# Side-chain swaps in a minibinder against a DUF86 protein

A proline in a loop just past the end of a helix marks one edge of this site on a bacterial DUF86 domain-containing protein. The binder has 71 residues and faces the site with the first two of its three helices. Nothing here has been made or tested, so all structures and binding effects are predictions.

Target sequence: MRPEDTVRLRHLTEAATKAIGYSTDRTRADLDSDELLRLGLTKLVEIVGEAAKQVSPEVRTSYPEVPWTAAARMRDRLIHHYFDINLDLLWQTVTTDLPQLLAALPDIDDADPDLV

Starting binder: SEEIRKLMKKLLKLIRKKFRKVAKKSKKGEDKKVVESEYQKIGSIYVKLQDLAENGELTEDKAKALIKEVQ

Backbone model:
Amino acid sequence: MRPEDTVRLRHLTEAATKAIGYSTDRTRADLDSDELLRLGLTKLVEIVGEAAKQVSPEVRTSYPEVPWTAAARMRDRLIHHYFDINLDLLWQTVTTDLPQLLAALPDIDDADPDLV
Amino acid sequence: SEEIRKLMKKLLKLIRKKFRKVAKKSKKGEDKKVVESEYQKIGSIYVKLQDLAENGELTEDKAKALIKEVQ
Repeated sequence: MRPEDTVRLRHLTEAATKAIGYSTDRTRADLDSDELLRLGLTKLVEIVGEAAKQVSPEVRTSYPEVPWTAAARMRDRLIHHYFDINLDLLWQTVTTDLPQLLAALPDIDDADPDLV
Repeated sequence: SEEIRKLMKKLLKLIRKKFRKVAKKSKKGEDKKVVESEYQKIGSIYVKLQDLAENGELTEDKAKALIKEVQ
């Protein structure tokens, strides 16, 4: 696995895990009332999507069970007309799709331990 | 420090293993709210780690304690 792909997978894992963690003790309704939470989760989903887009074809081919296309499109799926965010889909993304993505990812602990 | 970076990488590995275990429960028909709570617990441990690191408060003992919470 290329060092660049290891970094991308780490960033994806960190952003997804953080988003899941920020949803702790929250409800779907909090996305309506808490702008900081709403914007923060949206940004973290964007980071996940960007990392997934940047993963090389070699990794995608080696791990076809990972939903790379769905991950890459996560943020785009949230956007409605006039750049409104679909909050039901945001909540589903954070509470269901991100955990499933993380469960499907390849083991990246074979990467160089000096990579941050 | 080098030890803390090593522990953080170990924590990420354990987090992904734990997500896989919870995903198996979901496929076996575990209650959706229980599954969501388990995922959120795992994620909250990582958030605690990151907060400590950003505030300069992360020690080896604290990192090891968070690793044990995931296990």

Each variant is built on and compared with the parent, the best design up to that point. Swaps always refer to the binder.

## R20L+Y39F

Binder R20 rests on target A103 and hydrogen-bonds to the backbone of A103 and L105, while binder Y39 lies against target P99. The pair is strongly disfavored by the calculation. No reliable binding pose emerges. Both swaps remove hydrogen-bonding groups, but their effects cannot be separated here.

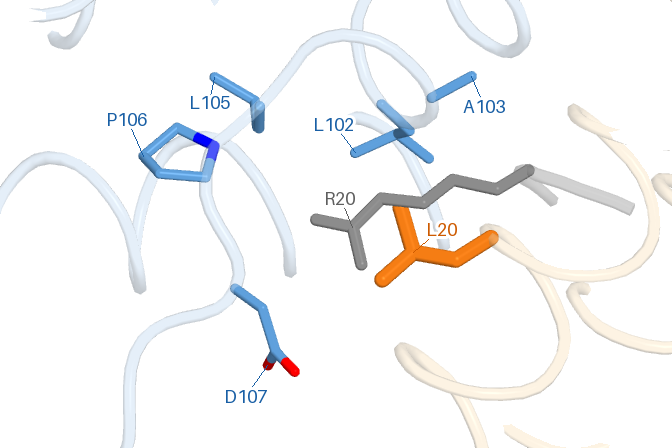
R20L near target A103 and L105, with the old side chain gray, the new one orange and target residues blue. Only one of the repeated predictions is pictured each time, with dashes for its possible hydrogen bonds; the description keeps to bonds found in a majority of the models.

## E69Q

E69, on binder helix 3, has no lasting contact with the target. The calculation favors this swap, and the variant becomes the parent. Q69 also stays clear of the target, and some contacts elsewhere drop out, including binder R20's bond to target A103. The contacts do not explain the gain.

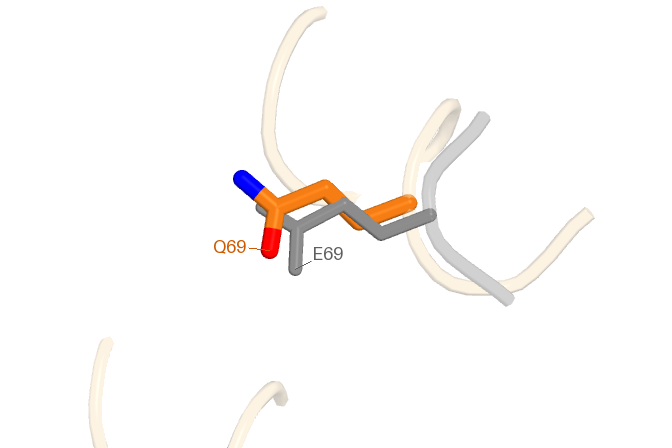
E69Q, with no target residue near enough to draw.

## F19I

Binder F19 sits against target I20 and L102. The calculation is indifferent to the swap, so F19 stays. The isoleucine keeps L102 and trades I20 for A103, suggesting that this hydrophobic patch does not require an aromatic ring.

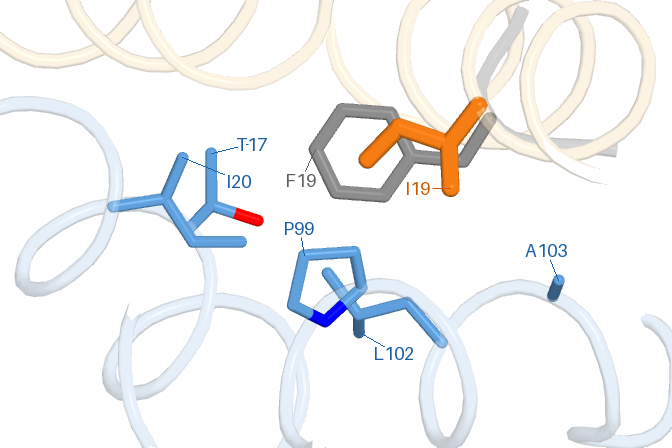
F19I among target I20, L102 and A103.

## Y46I

Binder Y46 lies across target E14, T17 and K18. Isoleucine here is heavily disfavored, and the model no longer places the binder with confidence. A short, branched side chain probably cannot cover this stretch of helix as the flat ring does.

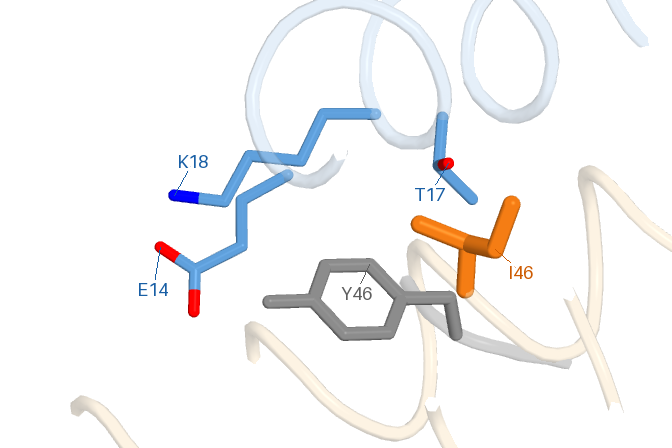
Y46I, laid onto the parent's pose, beside target E14, T17 and K18.

## F19L+Y46N

In the parent, F19 meets target I20 and L102, and Y46 meets target E14, T17 and K18. The calculation strongly disfavors replacing both. The pose becomes uncertain. Given the isoleucine results at each position, losing Y46 is the likelier cause, though neither swap is tried alone.

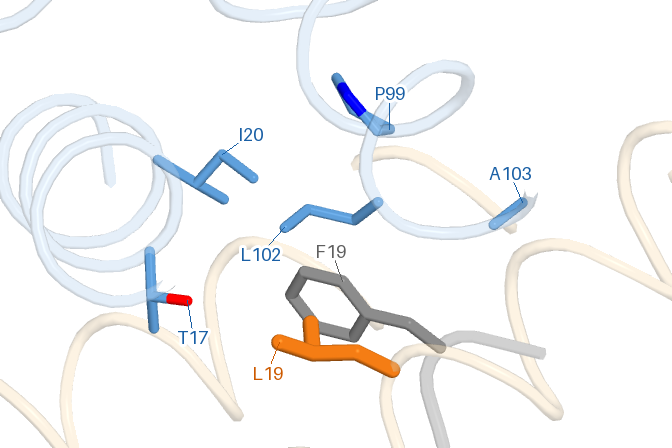
F19L near target I20 and L102.

## R16Y

Binder R16 touches target T13, hydrogen-bonds to the backbone of P106 and forms a salt bridge with D109. This variant is disfavored by a wide margin. It has no dependable pose. Tyrosine lacks arginine's charge and flexible reach, which likely suit the loop's backbone carbonyls and acidic side chains.

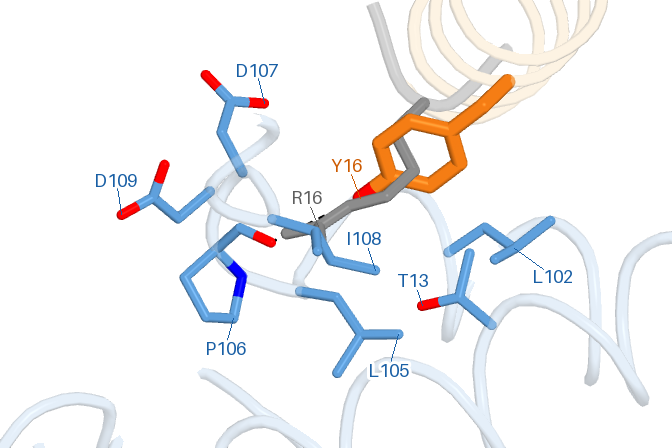
R16Y beside target T13, P106 and D109.

## R16N+Y39R

These swaps replace R16, which engages target T13, P106 and D109, and Y39, which covers target P99. Together they are sharply disfavored. The model settles on no clear arrangement. Asparagine may be too short for the loop, and arginine may cover proline less well than a ring, so either could be responsible.

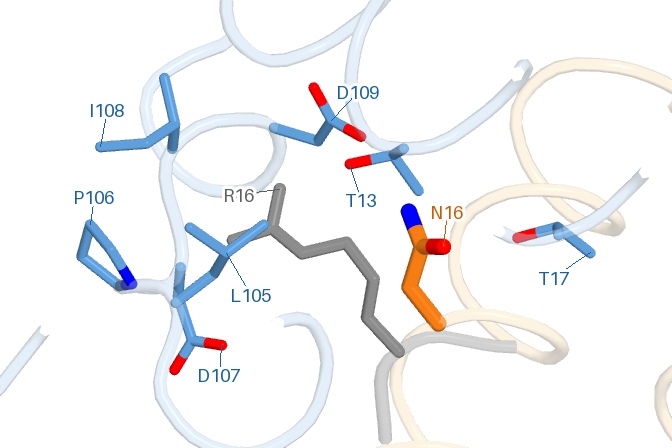
R16N, laid onto the parent's pose, near target T13, P106 and D109.

## Y39F

This swap removes only the hydroxyl from the binder ring lying on target P99. The calculation disfavors it. F39 still meets P99, so the contacts offer no explanation, although the hydroxyl appears to be useful.

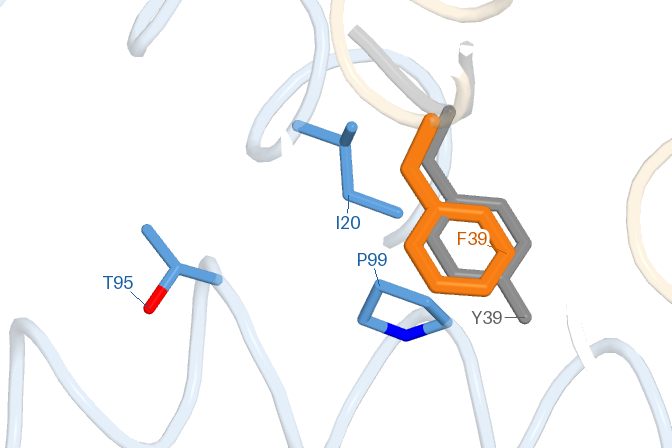
Y39F with target I20, T95 and P99.

## M8V

M8, on binder helix 1, makes no consistent target contact. Valine is favored and joins E69Q in the parent. V8 only grazes target L115 and V116. Elsewhere, binder F19, E36 and Q40 gain packing on target T17, T95 and S23, respectively, while binder L12, I15 and R16 lose theirs on target E14, T17 and T13. The benefit may come from a small shift in how the helices sit.

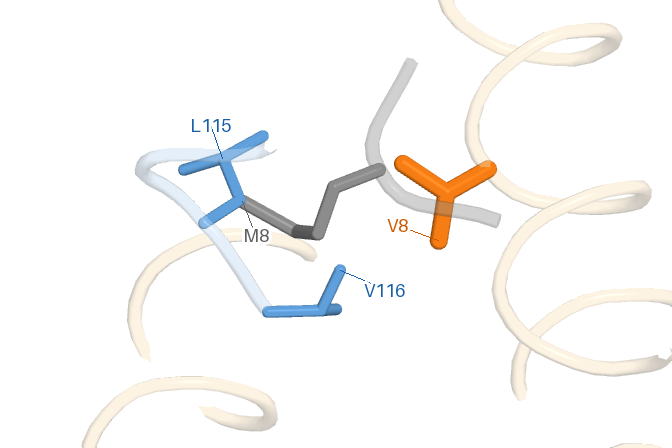
M8V near target L115 and V116.

## L12F

In the current parent, binder L12 has no stable hold on the target. The swap is disfavored by the calculation. F12 reaches target T13 and E14, but binder A53 loses contact with target L115. The larger ring may gain its contacts by disturbing the fit elsewhere.

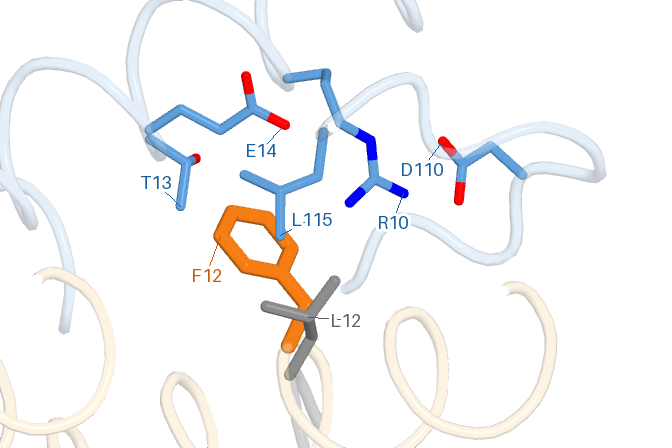
L12F beside target T13, E14 and L115.

## Q50M

Binder Q50 hydrogen-bonds to target K18 and leans on K18 and L115. Methionine is neither favored nor disfavored, and the parent stands. M50 keeps the packing without the hydrogen bond, which suggests that the bond is dispensable.

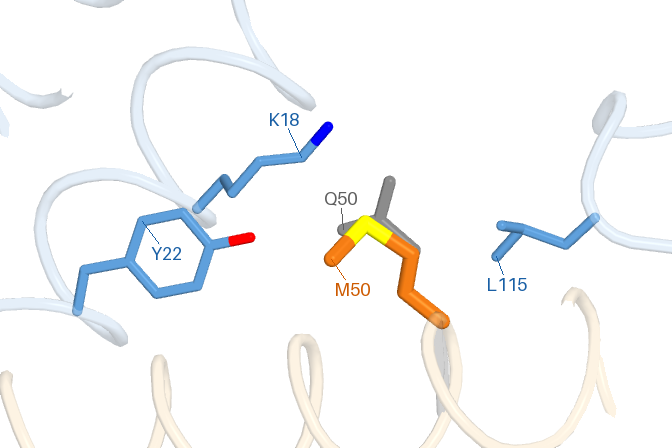
Q50M with target K18, Y22 and L115.

## E36D

Binder E36 rests against target T95. Shortening it leaves the prediction essentially unchanged, and the swap is not kept. D36 only brushes T95, while binder K32 gains a hydrogen bond to target T96, perhaps offsetting the loss.

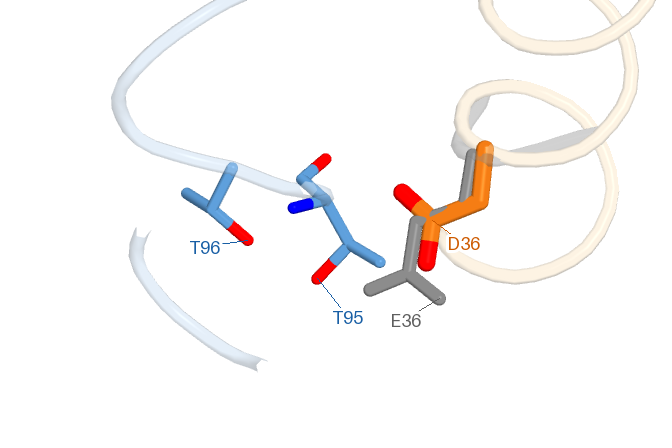
E36D near target T95 and T96.

## V47W

Binder V47 nestles against target K18, G21 and Y22. The calculation heavily disfavors tryptophan. No convincing complex forms in the model. Glycine leaves a shallow hollow on the target helix that valine can fill, and an indole is probably too large for it.

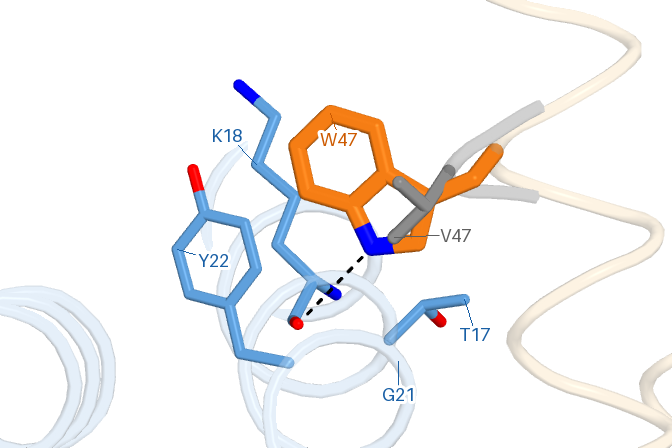
V47W against target K18, G21 and Y22.

## R16W+S44H

R16 now hydrogen-bonds to the backbone of target L102, L105 and P106, and binder S44 touches target T24. This combination is strongly disfavored. The binder's placement becomes unreliable. Losing arginine could be enough, as with R16Y, so the effect of histidine remains unknown.

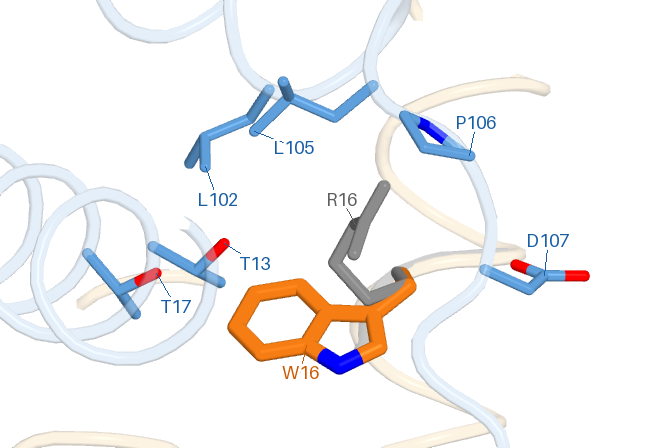
R16W near target L102, L105 and P106.

## E54W

Binder E54 makes only glancing contact with target L115. By the calculation, the swap is severely disfavored. It yields no trustworthy pose. So light a contact does not account for this, though removing a surface charge or adding bulk might.

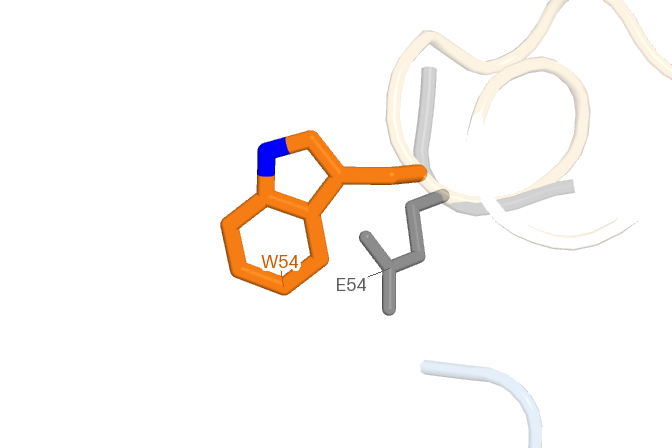
E54W, with no target residue close enough to show.

## K9E

Binder K9 lightly touches target D110 and A111. Reversing its charge is strongly disfavored. E9 skims target R10 and D109, while binder R16 regains target T13 but loses its backbone bonds to L102 and L105. Binder Q40 also loses packing on target S23. Repulsion from the acidic loop plausibly displaces helix 1, despite the nearby R10.

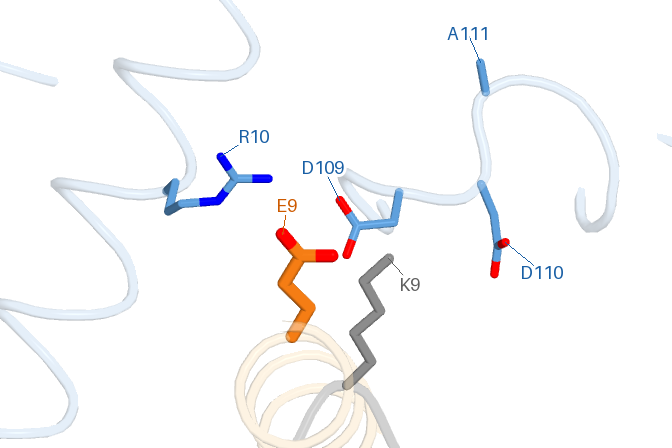
K9E near target R10, D109, D110 and A111.

## E36I+Q50K

Binder E36 lies on target T95, and Q50 hydrogen-bonds to target K18 while touching K18 and L115. The calculation favors the pair, and both swaps are kept. I36 stays on T95, and K50 holds L115 but leaves K18. Binder V8 now packs against L115, while Y46 loses contact with it. Isoleucine may suit threonine's methyl group, and the added net positive charge may suit the acidic target, but neither swap can be credited alone.

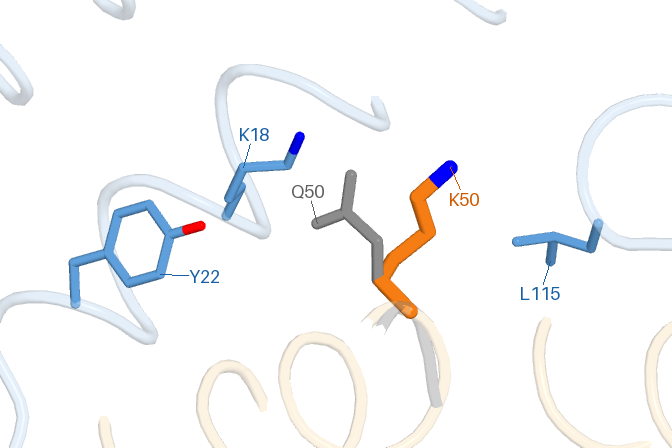
Q50K with target K18, Y22 and L115.

## The resulting design

The best design is M8V+E36I+Q50K+E69Q. The calculation favors it greatly over the start and models its interface with confidence.

Final binder: SEEIRKLVKKLLKLIRKKFRKVAKKSKKGEDKKVVISEYQKIGSIYVKLKDLAENGELTEDKAKALIKQVQ

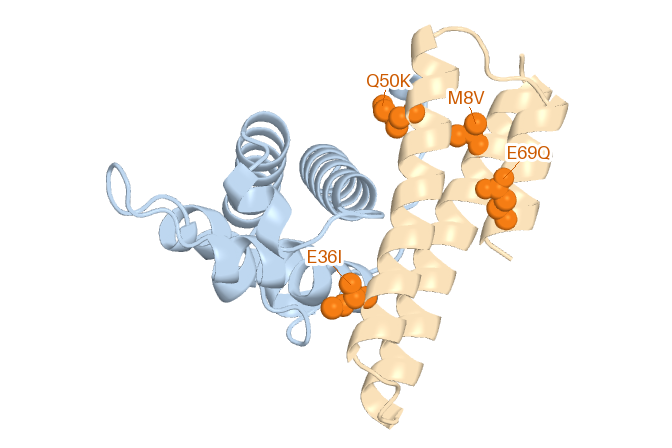
The final complex, with the target pale blue, the binder pale orange and side chains that differ from the start as orange spheres.

## What this target wants

On binder helix 1, the predictions favor R16, bonded to the target backbone at L102, L105 and P106. Binder R20 bonds to the backbone of target A103 and L105 and pairs with D107, though it is never swapped alone. Position 19 accepts phenylalanine or isoleucine against target L102, and position 9 prefers lysine to glutamate beside the acidic loop.

On helix 2, they favor Y46 across target E14, T17 and K18, a compact V47 over target G21, and tyrosine rather than phenylalanine at 39 on target P99. Binder Q40 hydrogen-bonds to target S23 and T24, but no variant probes it. Positions 36 and 50 are more tolerant, with isoleucine and lysine favored together. Binder V8, L49, K50 and A53 gather around target L115.

The predictions argue against replacing R16 or Y46, putting an acid at 9, or adding large aromatics at 12, 47 or 54.